The target is an endonuclease from Ignavibacteriota, possibly a single domain of the protein.

Target sequence: MFTVYAIKSISHKFIYVGMTTDLNERLHQHNFSFNKSTKPFKPFRLIYTEEFESSIKARIREKQLKTGVGKDFLYSLIEEG

Starting nanobody, numbered sequentially like the target: EVQLQASGGGLVQAGGSLRLSCAASGRTSSIYNIAWFRQAPGKEREFVTAINWDLGLTSYTDSVKGRFTISRDNAKNTVYLEMNSLKPEDTAVYYCATTTKMTSLRRLARSKNAYWGQGTQVTVSS

Computed backbone of the complex, before any changes:
Amino acid sequence: MFTVYAIKSISHKFIYVGMTTDLNERLHQHNFSFNKSTKPFKPFRLIYTEEFESSIKARIREKQLKTGVGKDFLYSLIEEG
Amino acid sequence: EVQLQASGGGLVQAGGSLRLSCAASGRTSSIYNIAWFRQAPGKEREFVTAINWDLGLTSYTDSVKGRFTISRDNAKNTVYLEMNSLKPEDTAVYYCATTTKMTSLRRLARSKNAYWGQGTQVTVSS
């Protein structure tokens, strides 16, 4: 089972999109462990999840969400101020 | 410029199903997302679900996740909302909405730049 997810920095305008087989462990890493790509933007909250049985389908969705259109859609889901 | 027409509402027993349609016309090439909202008597309009026009990406509010499915038919410029396992608390007037500007879907109900369809009544009886 593969999870495509998106996390939003609580304090910055930044969204990270990833794929994992263990979402709970991966979220913990983003918030409490060193990760070079996300370190400047901690802490994060989860804003999107989608489950796949196929890693190929999960990777396609992850790629779609990393596009400009995909990130704009993710930003549109956030209720701001 | 963009016109939306919602249809498909009705009366159904709890556990039943309905399919709503939101037909778009006019300058549909400028649509970013289409969203469904609902409003029960005495409540504010609330976000239900949305679909991204270009990529078909979807999001759902927690209370409908797993029961409702949003889809699109770009050839017909129409978005559908399949509602299954309906509950009395789903009773509301359902509206489809869009904007030609990238903005928060959750705040669309208060936006002066939003395009809204006419509402369609969904009533779920016990």

Every structure and outcome here reflects a computer model's view of the interface, not a laboratory measurement.

The starting binder has no reliable pose, so no contacts can be assigned to it. What do Asp54Glu in its CDR2 loop and Ser104Asn in CDR3 do in the first trial?

Prediction: The modelled interaction gets stronger. Glu54 grazes target Val69, and Asn104 hydrogen-bonds to the backbone of target Ile78. That bond may anchor CDR3, though either change could be responsible. This design becomes the template, the base for further changes.

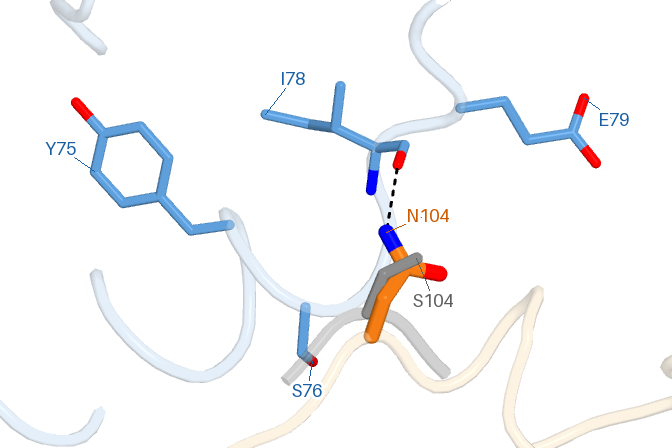
Ser104Asn beside target Tyr75, Ser76, Ile78 and Glu79, with the old side chain gray, the new one orange and target residues blue. Each close-up shows one of several predicted models, with close polar atoms joined by dashes; the text goes by what most predictions agree on, which may be fewer bonds.

Thr58 in CDR2 only brushes target Tyr48 and Phe73. How does Thr58Pro fare?

Prediction: It is expected to enhance affinity and joins the template. Pro58 makes a backbone hydrogen bond to target Tyr48 and rests against Arg61, while binder Leu105 gains contact with target Phe73 and Leu77. Proline's ring probably holds the backbone in a shape that suits the target's strand.

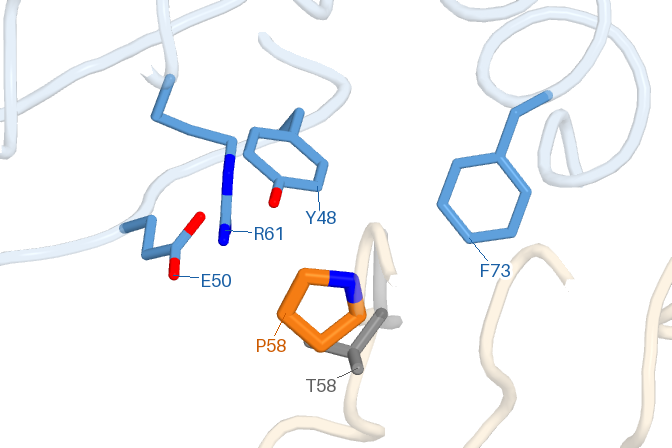
Thr58Pro with target Tyr48, Glu50, Arg61 and Phe73.

Binder Leu57 lies against target Arg61, Gln64, Leu65 and Phe73, and binder Ser59 against target Phe73 and Leu77. What follows from Leu57Ile with Ser59Met?

Prediction: The modelled interaction gets much weaker, with no dependable pose, so the template stays. A reshaped side chain and a longer one may crowd each other around Phe73, but this trial cannot separate them.

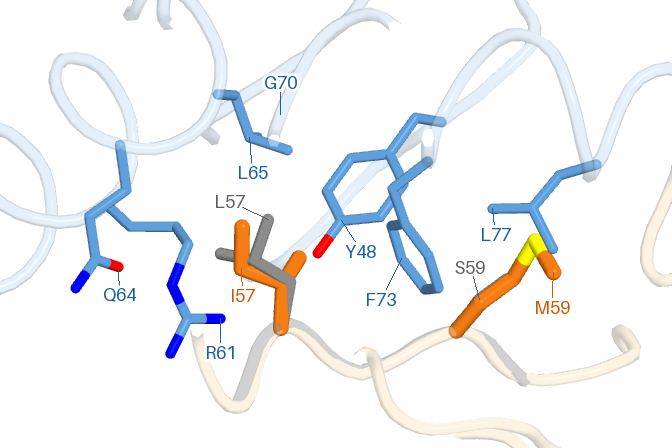
Leu57Ile and Ser59Met in the template's pose, near target Tyr48, Leu65, Phe73 and Leu77.

Tyr32 in CDR1 has no consistent contact, while Asn52 in CDR2 touches target Phe73. What about Tyr32Lys with Asn52Gln?

Prediction: The pair is predicted to boost binding, and both are kept. Lys32 makes no lasting contact either, but Gln52 reaches target Val69 as well as Phe73. Its extra length plausibly helps, even as binder Asn33 loses its packing against Phe73.

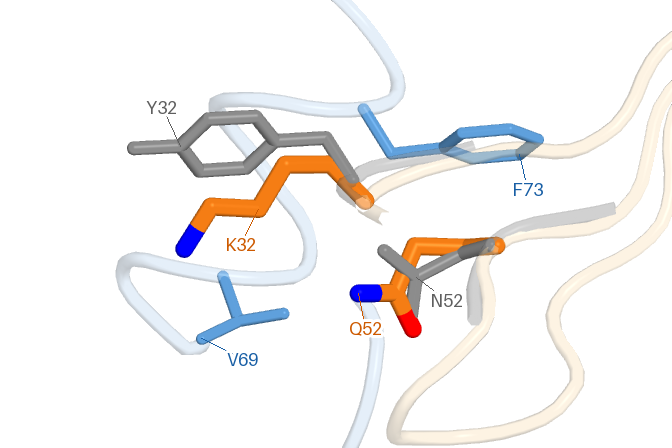
Asn52Gln and Tyr32Lys, with target Val69 and Phe73.

Binder Leu57 still meets target Arg61, Gln64, Leu65 and Phe73. Leu105 in CDR3 covers target Phe73, Ser76 and Leu77, with a backbone-to-backbone hydrogen bond to Ser76. Where do Leu57Val and Leu105Gln lead?

Prediction: They are expected to reduce affinity sharply and are discarded. No reliable pose remains. Valine is shorter and glutamine polar, so both may cover this hydrophobic surface poorly.

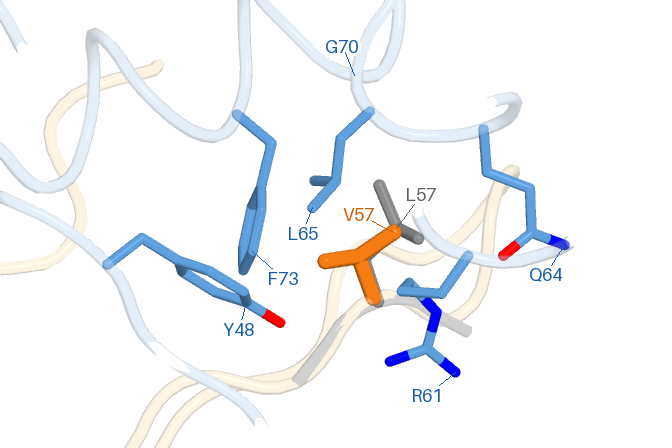
Leu57Val in the template's pose, near target Arg61, Gln64, Leu65 and Phe73.

Asn33 in CDR1 just skims target Phe73, and Thr103 in CDR3 skims target Ser76. What happens with Asn33Trp and Thr103Gln?

Prediction: Modelled binding becomes far weaker, and the template stands. The binder cannot be placed with confidence, perhaps because there is no room for one or both larger side chains.

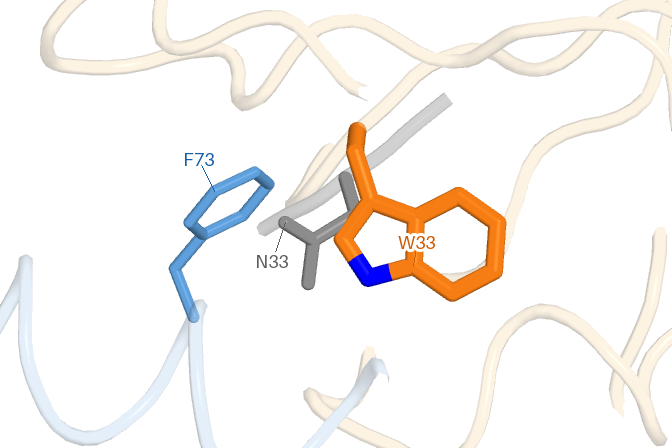
Asn33Trp with target Phe73.

Met102 in CDR3 has no stable contact, and Leu57 retains its hold on target Arg61, Gln64, Leu65 and Phe73. How does Leu57Ile do when paired with Met102Lys?

Prediction: The modelled interaction strengthens, giving a new template. Ile57 keeps leucine's partners and adds target Tyr48, while Lys102 lightly touches target Asp72, an opposite charge. Binder Asn33 and Ala50 settle against target Phe73, and binder Leu55 against target Gln64. The fit appears snugger, though neither change is tested alone.

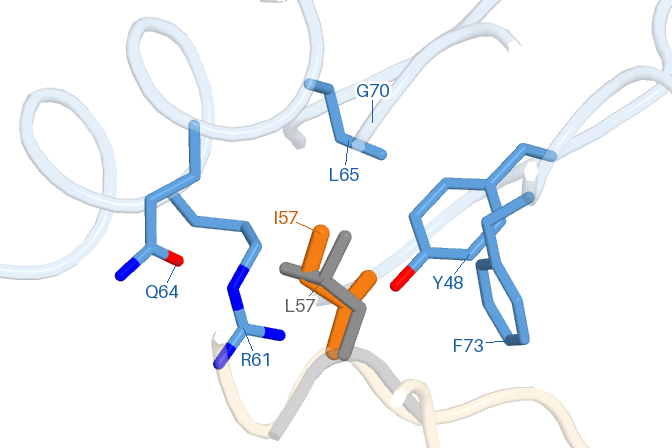
Leu57Ile among target Tyr48, Arg61, Gln64, Leu65 and Phe73.

Ile34 in CDR1 makes no regular contact, and Ser59 sits on target Phe73 and Leu77. What is the effect of Ile34Met with Ser59Met?

Prediction: Expected affinity is about the same, and neither is adopted. Met34 stays out of the interface, and Met59 adds target Tyr48 for no evident gain. Ile57 and Met59 coexist here, so simple crowding is an incomplete account of their earlier result.

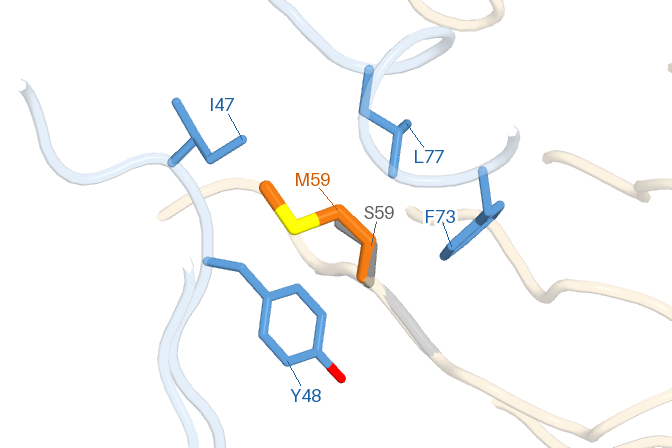
Ser59Met with target Ile47, Tyr48, Phe73 and Leu77.

In CDR3, Thr103 brushes target Ser76 and Lys112 has no persistent partner. What comes of Thr103Val with Lys112Pro?

Prediction: They are predicted to diminish binding greatly and are dropped. Val103 still brushes Ser76 and Pro112 finds no partner, so the contacts do not explain the loss.

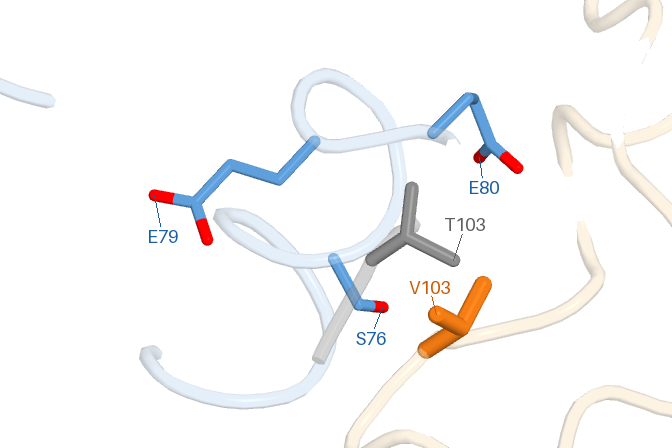
Thr103Val, with the old binder overlaid on the new pose, near target Ser76, Glu79 and Glu80.

What if Lys112Pro, at that noncontacting position, instead accompanies Ser59Met, where serine touches target Phe73 and Leu77?

Prediction: The modelled interaction holds roughly steady, as does the template. Met59 again adds target Tyr48, and Pro112 remains uninvolved. Proline at 112 can evidently be tolerated.

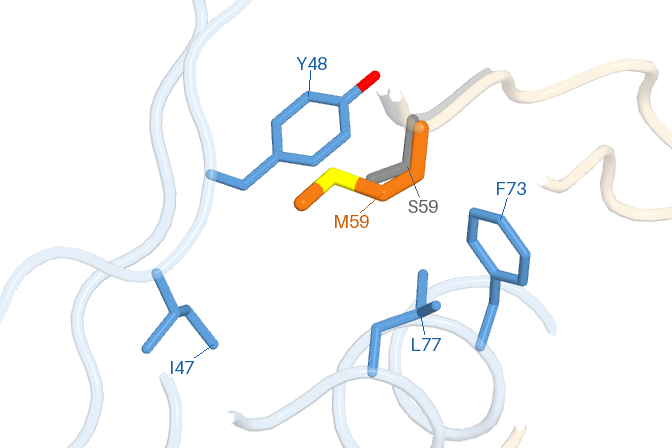
Ser59Met near target Ile47, Tyr48, Phe73 and Leu77.

Gly56 in CDR2 makes glancing contact with target Arg61. What does Gly56Tyr do on its own?

Prediction: It is expected to reduce affinity, so glycine stays. The loss comes despite a backbone hydrogen bond from Tyr56 to target Arg61 and a new salt bridge between binder Arg107 and target Glu80. The loop may need a backbone shape that glycine adopts more easily.

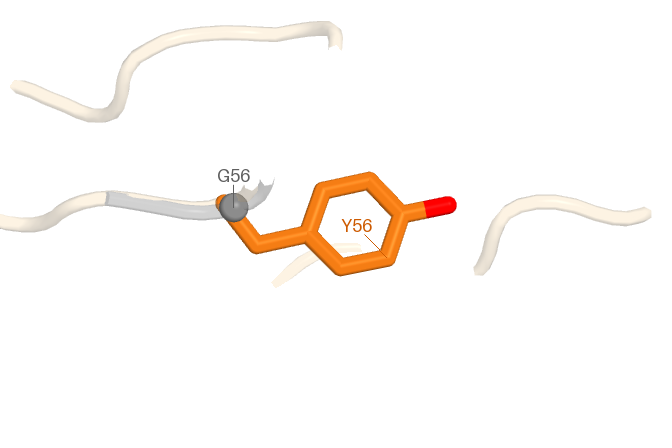
Gly56Tyr, with no target residue close enough to be drawn.

Binder Ile57 spans target Tyr48, Arg61, Gln64, Leu65 and Phe73, while Leu105 contacts target Phe73, Ser76 and Leu77 and bonds to the Ser76 backbone. How do Ile57Leu and Leu105Pro fare?

Prediction: The modelled interaction gets far weaker, and the template is retained. The pose shifts, leaving Leu57 with only Phe73 and Pro105 just grazing Ser76. Binder Lys102 now rests on target Asp72, but Asn33 and Ala50 lose target Phe73, and Gln52 loses target Val69. Proline is the likelier cause, since it lacks a backbone NH to donate and Leu57 served in earlier templates.

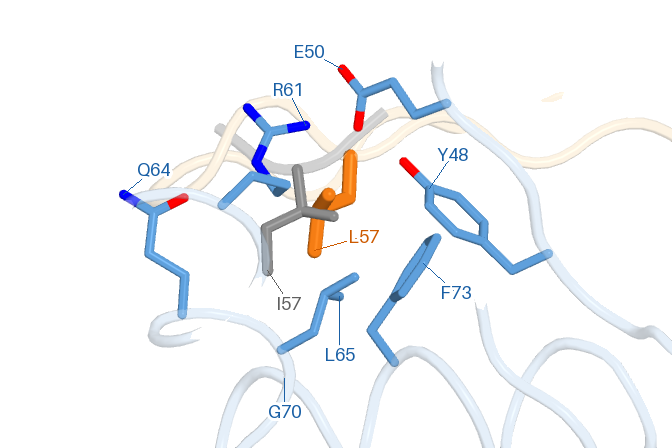
Ile57Leu with target Tyr48, Arg61, Gln64, Leu65 and Phe73.

Ile51 in CDR2 lightly touches target Phe73. Arg106 in CDR3 lies along target Leu77 and Glu79, hydrogen-bonding to the former's backbone and forming a salt bridge with the latter. What follows from Ile51Thr and Arg106Pro?

Prediction: Expected affinity drops steeply, and both are set aside. Neither new residue keeps a steady contact, while binder Leu55 loses target Gln64 and binder Leu105 loses target Leu77. Removing arginine's charge and hydrogen bonding probably matters, though Thr51 may contribute.

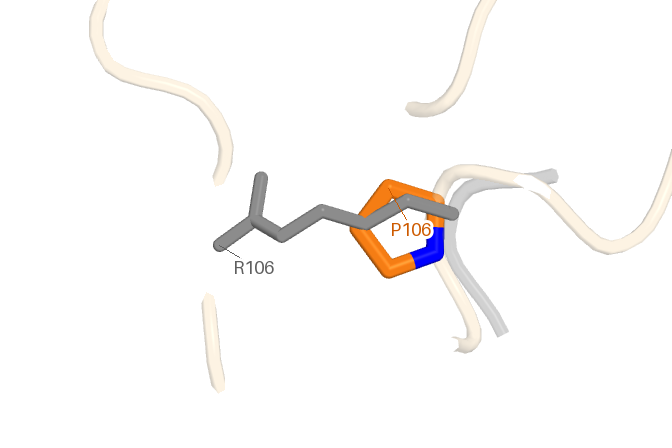
Arg106Pro, with the old binder overlaid on the new pose and no target residue near enough to draw.

Asn113 in CDR3 has no settled contact, and Ser59 meets target Phe73 and Leu77. What about Asn113Asp with Ser59Met?

Prediction: Modelled binding hardly moves, so the template is unchanged. Asp113 finds no partner, and Met59 once more reaches target Tyr48. An added contact need not bring a benefit.

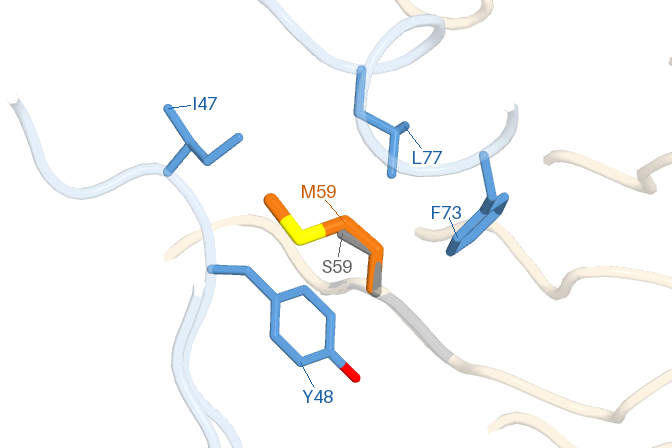
Ser59Met alongside target Ile47, Tyr48, Phe73 and Leu77.

Binder Gln52 touches target Val69 and Phe73, and Ile57 touches target Tyr48, Arg61, Gln64, Leu65 and Phe73. What happens when Gln52Asn and Ile57Leu restore the starting residues?

Prediction: The reversal is predicted to diminish binding and is not kept. Asn52 loses Val69, and Leu57 loses Tyr48. Binder Glu54 picks up Val69, but Ala50, Leu55 and Arg106 stop packing against target Phe73, Gln64 and Glu79, respectively. Gln52 and Ile57, taken together, seem to seat the binder more closely.

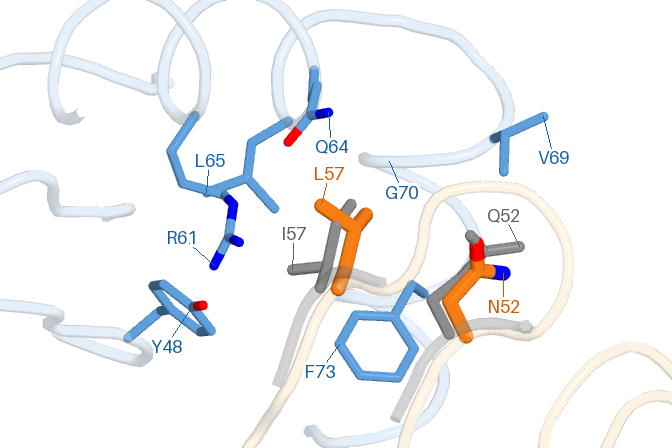
Ile57Leu and Gln52Asn with target Tyr48, Leu65, Val69 and Phe73.

Binder Thr103 has only its light contact with target Ser76. What does Thr103Val do alone?

Prediction: Expected affinity is essentially unchanged, and threonine stays. The similarly shaped valine makes the same faint contact, so the hydroxyl seems dispensable. The earlier loss with Lys112Pro appears to arise from the combination.

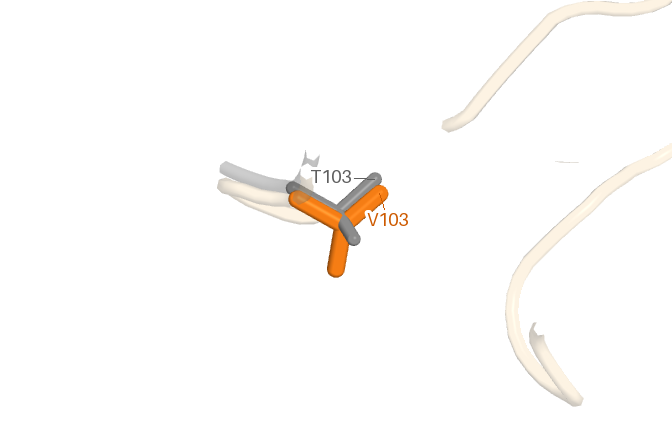
Thr103Val, with no target residue within drawing range.

Binder Ile51 grazes target Phe73, while Pro58 now rests on target Glu50 and keeps its backbone bond to Tyr48. Where do Ile51Ala and Pro58Leu lead?

Prediction: The modelled interaction is much weaker, with no credible pose, and the template remains. Leucine gives up proline's rigidity and alanine may leave CDR2 poorly supported; either could unsettle the loop.

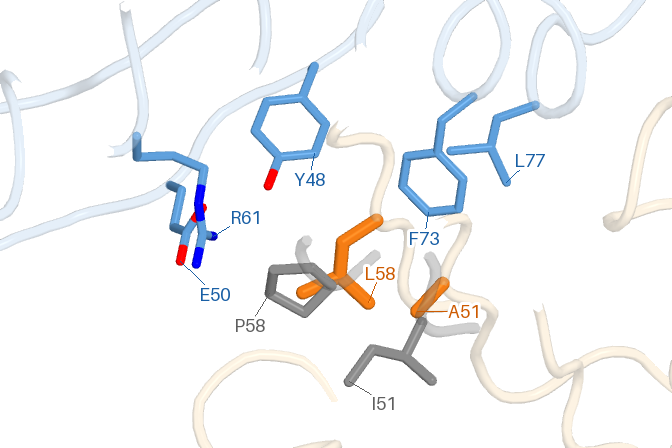
Pro58Leu and Ile51Ala in the template's pose, near target Tyr48, Glu50 and Phe73.

Binder Gln52 contacts target Val69 and Phe73, and Arg106 holds target Leu77 and Glu79 through packing, a hydrogen bond and a salt bridge. How do Gln52Tyr and Arg106Tyr fare?

Prediction: They are expected to reduce affinity severely and are left out. No trustworthy pose emerges. Tyrosine cannot reproduce the salt bridge at 106, and its ring may be too bulky at 52.

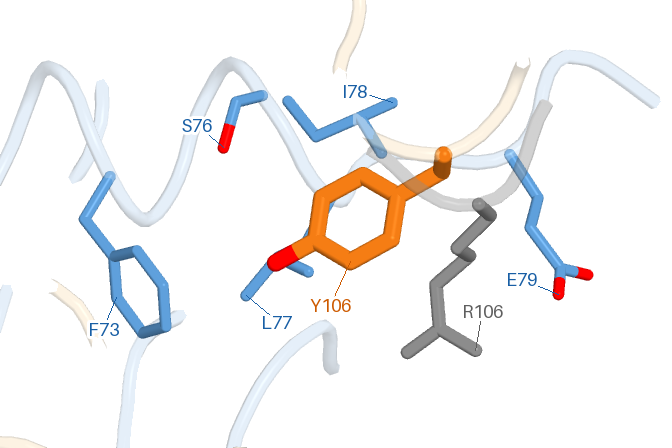
Arg106Tyr in the template's pose, near target Ser76, Leu77, Ile78 and Glu79.

The best design is the template from the seventh trial, carrying Tyr32Lys, Asn52Gln, Asp54Glu, Leu57Ile, Thr58Pro, Met102Lys and Ser104Asn. It has a confidently modelled interface and is predicted to bind far more strongly than the start.

Final sequence: EVQLQASGGGLVQAGGSLRLSCAASGRTSSIKNIAWFRQAPGKEREFVTAIQWELGIPSYTDSVKGRFTISRDNAKNTVYLEMNSLKPEDTAVYYCATTTKKTNLRRLARSKNAYWGQGTQVTVSS

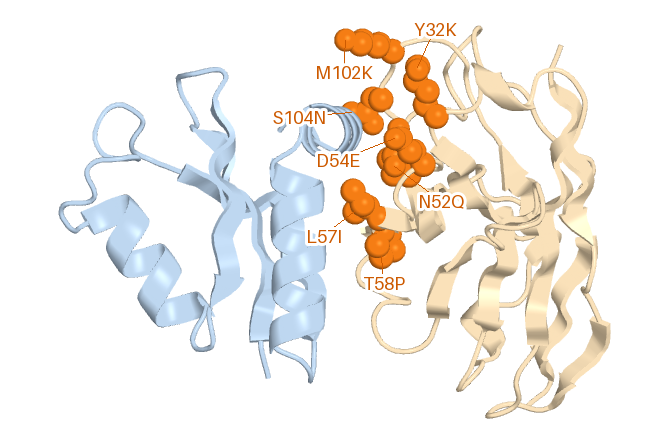
The final complex, with the target pale blue, the binder pale orange and side chains that differ from the start as orange spheres.

The predictions favor a binder that closely surrounds target Phe73. Hydrophobic Ile57 and Leu105 flank it, supported by Gln52, which also reaches target Val69, and by the small Asn33, Ala50 and Ser59. Binder Leu55 covers target Gln64 and Val69.

Polar anchors border this patch. A rigid Pro58 bonds through its backbone to target Tyr48, and the binder's framework Lys65 hydrogen-bonds to target Thr49. In CDR3, Asn104, Leu105 and Arg106 bond to the backbone of target Ile78, Ser76 and Leu77, respectively, and Arg106 supplies a positive charge for target Glu79.

The predictions disfavor tyrosine in place of Gly56 and show no gain from methionine at 59. Evidence from paired changes also argues against large aromatics at 33 or 52, smaller residues at 51 or 57, glutamine or proline at 105, and the loss of Pro58 or Arg106. Even changes tolerated separately can lower predicted affinity when combined.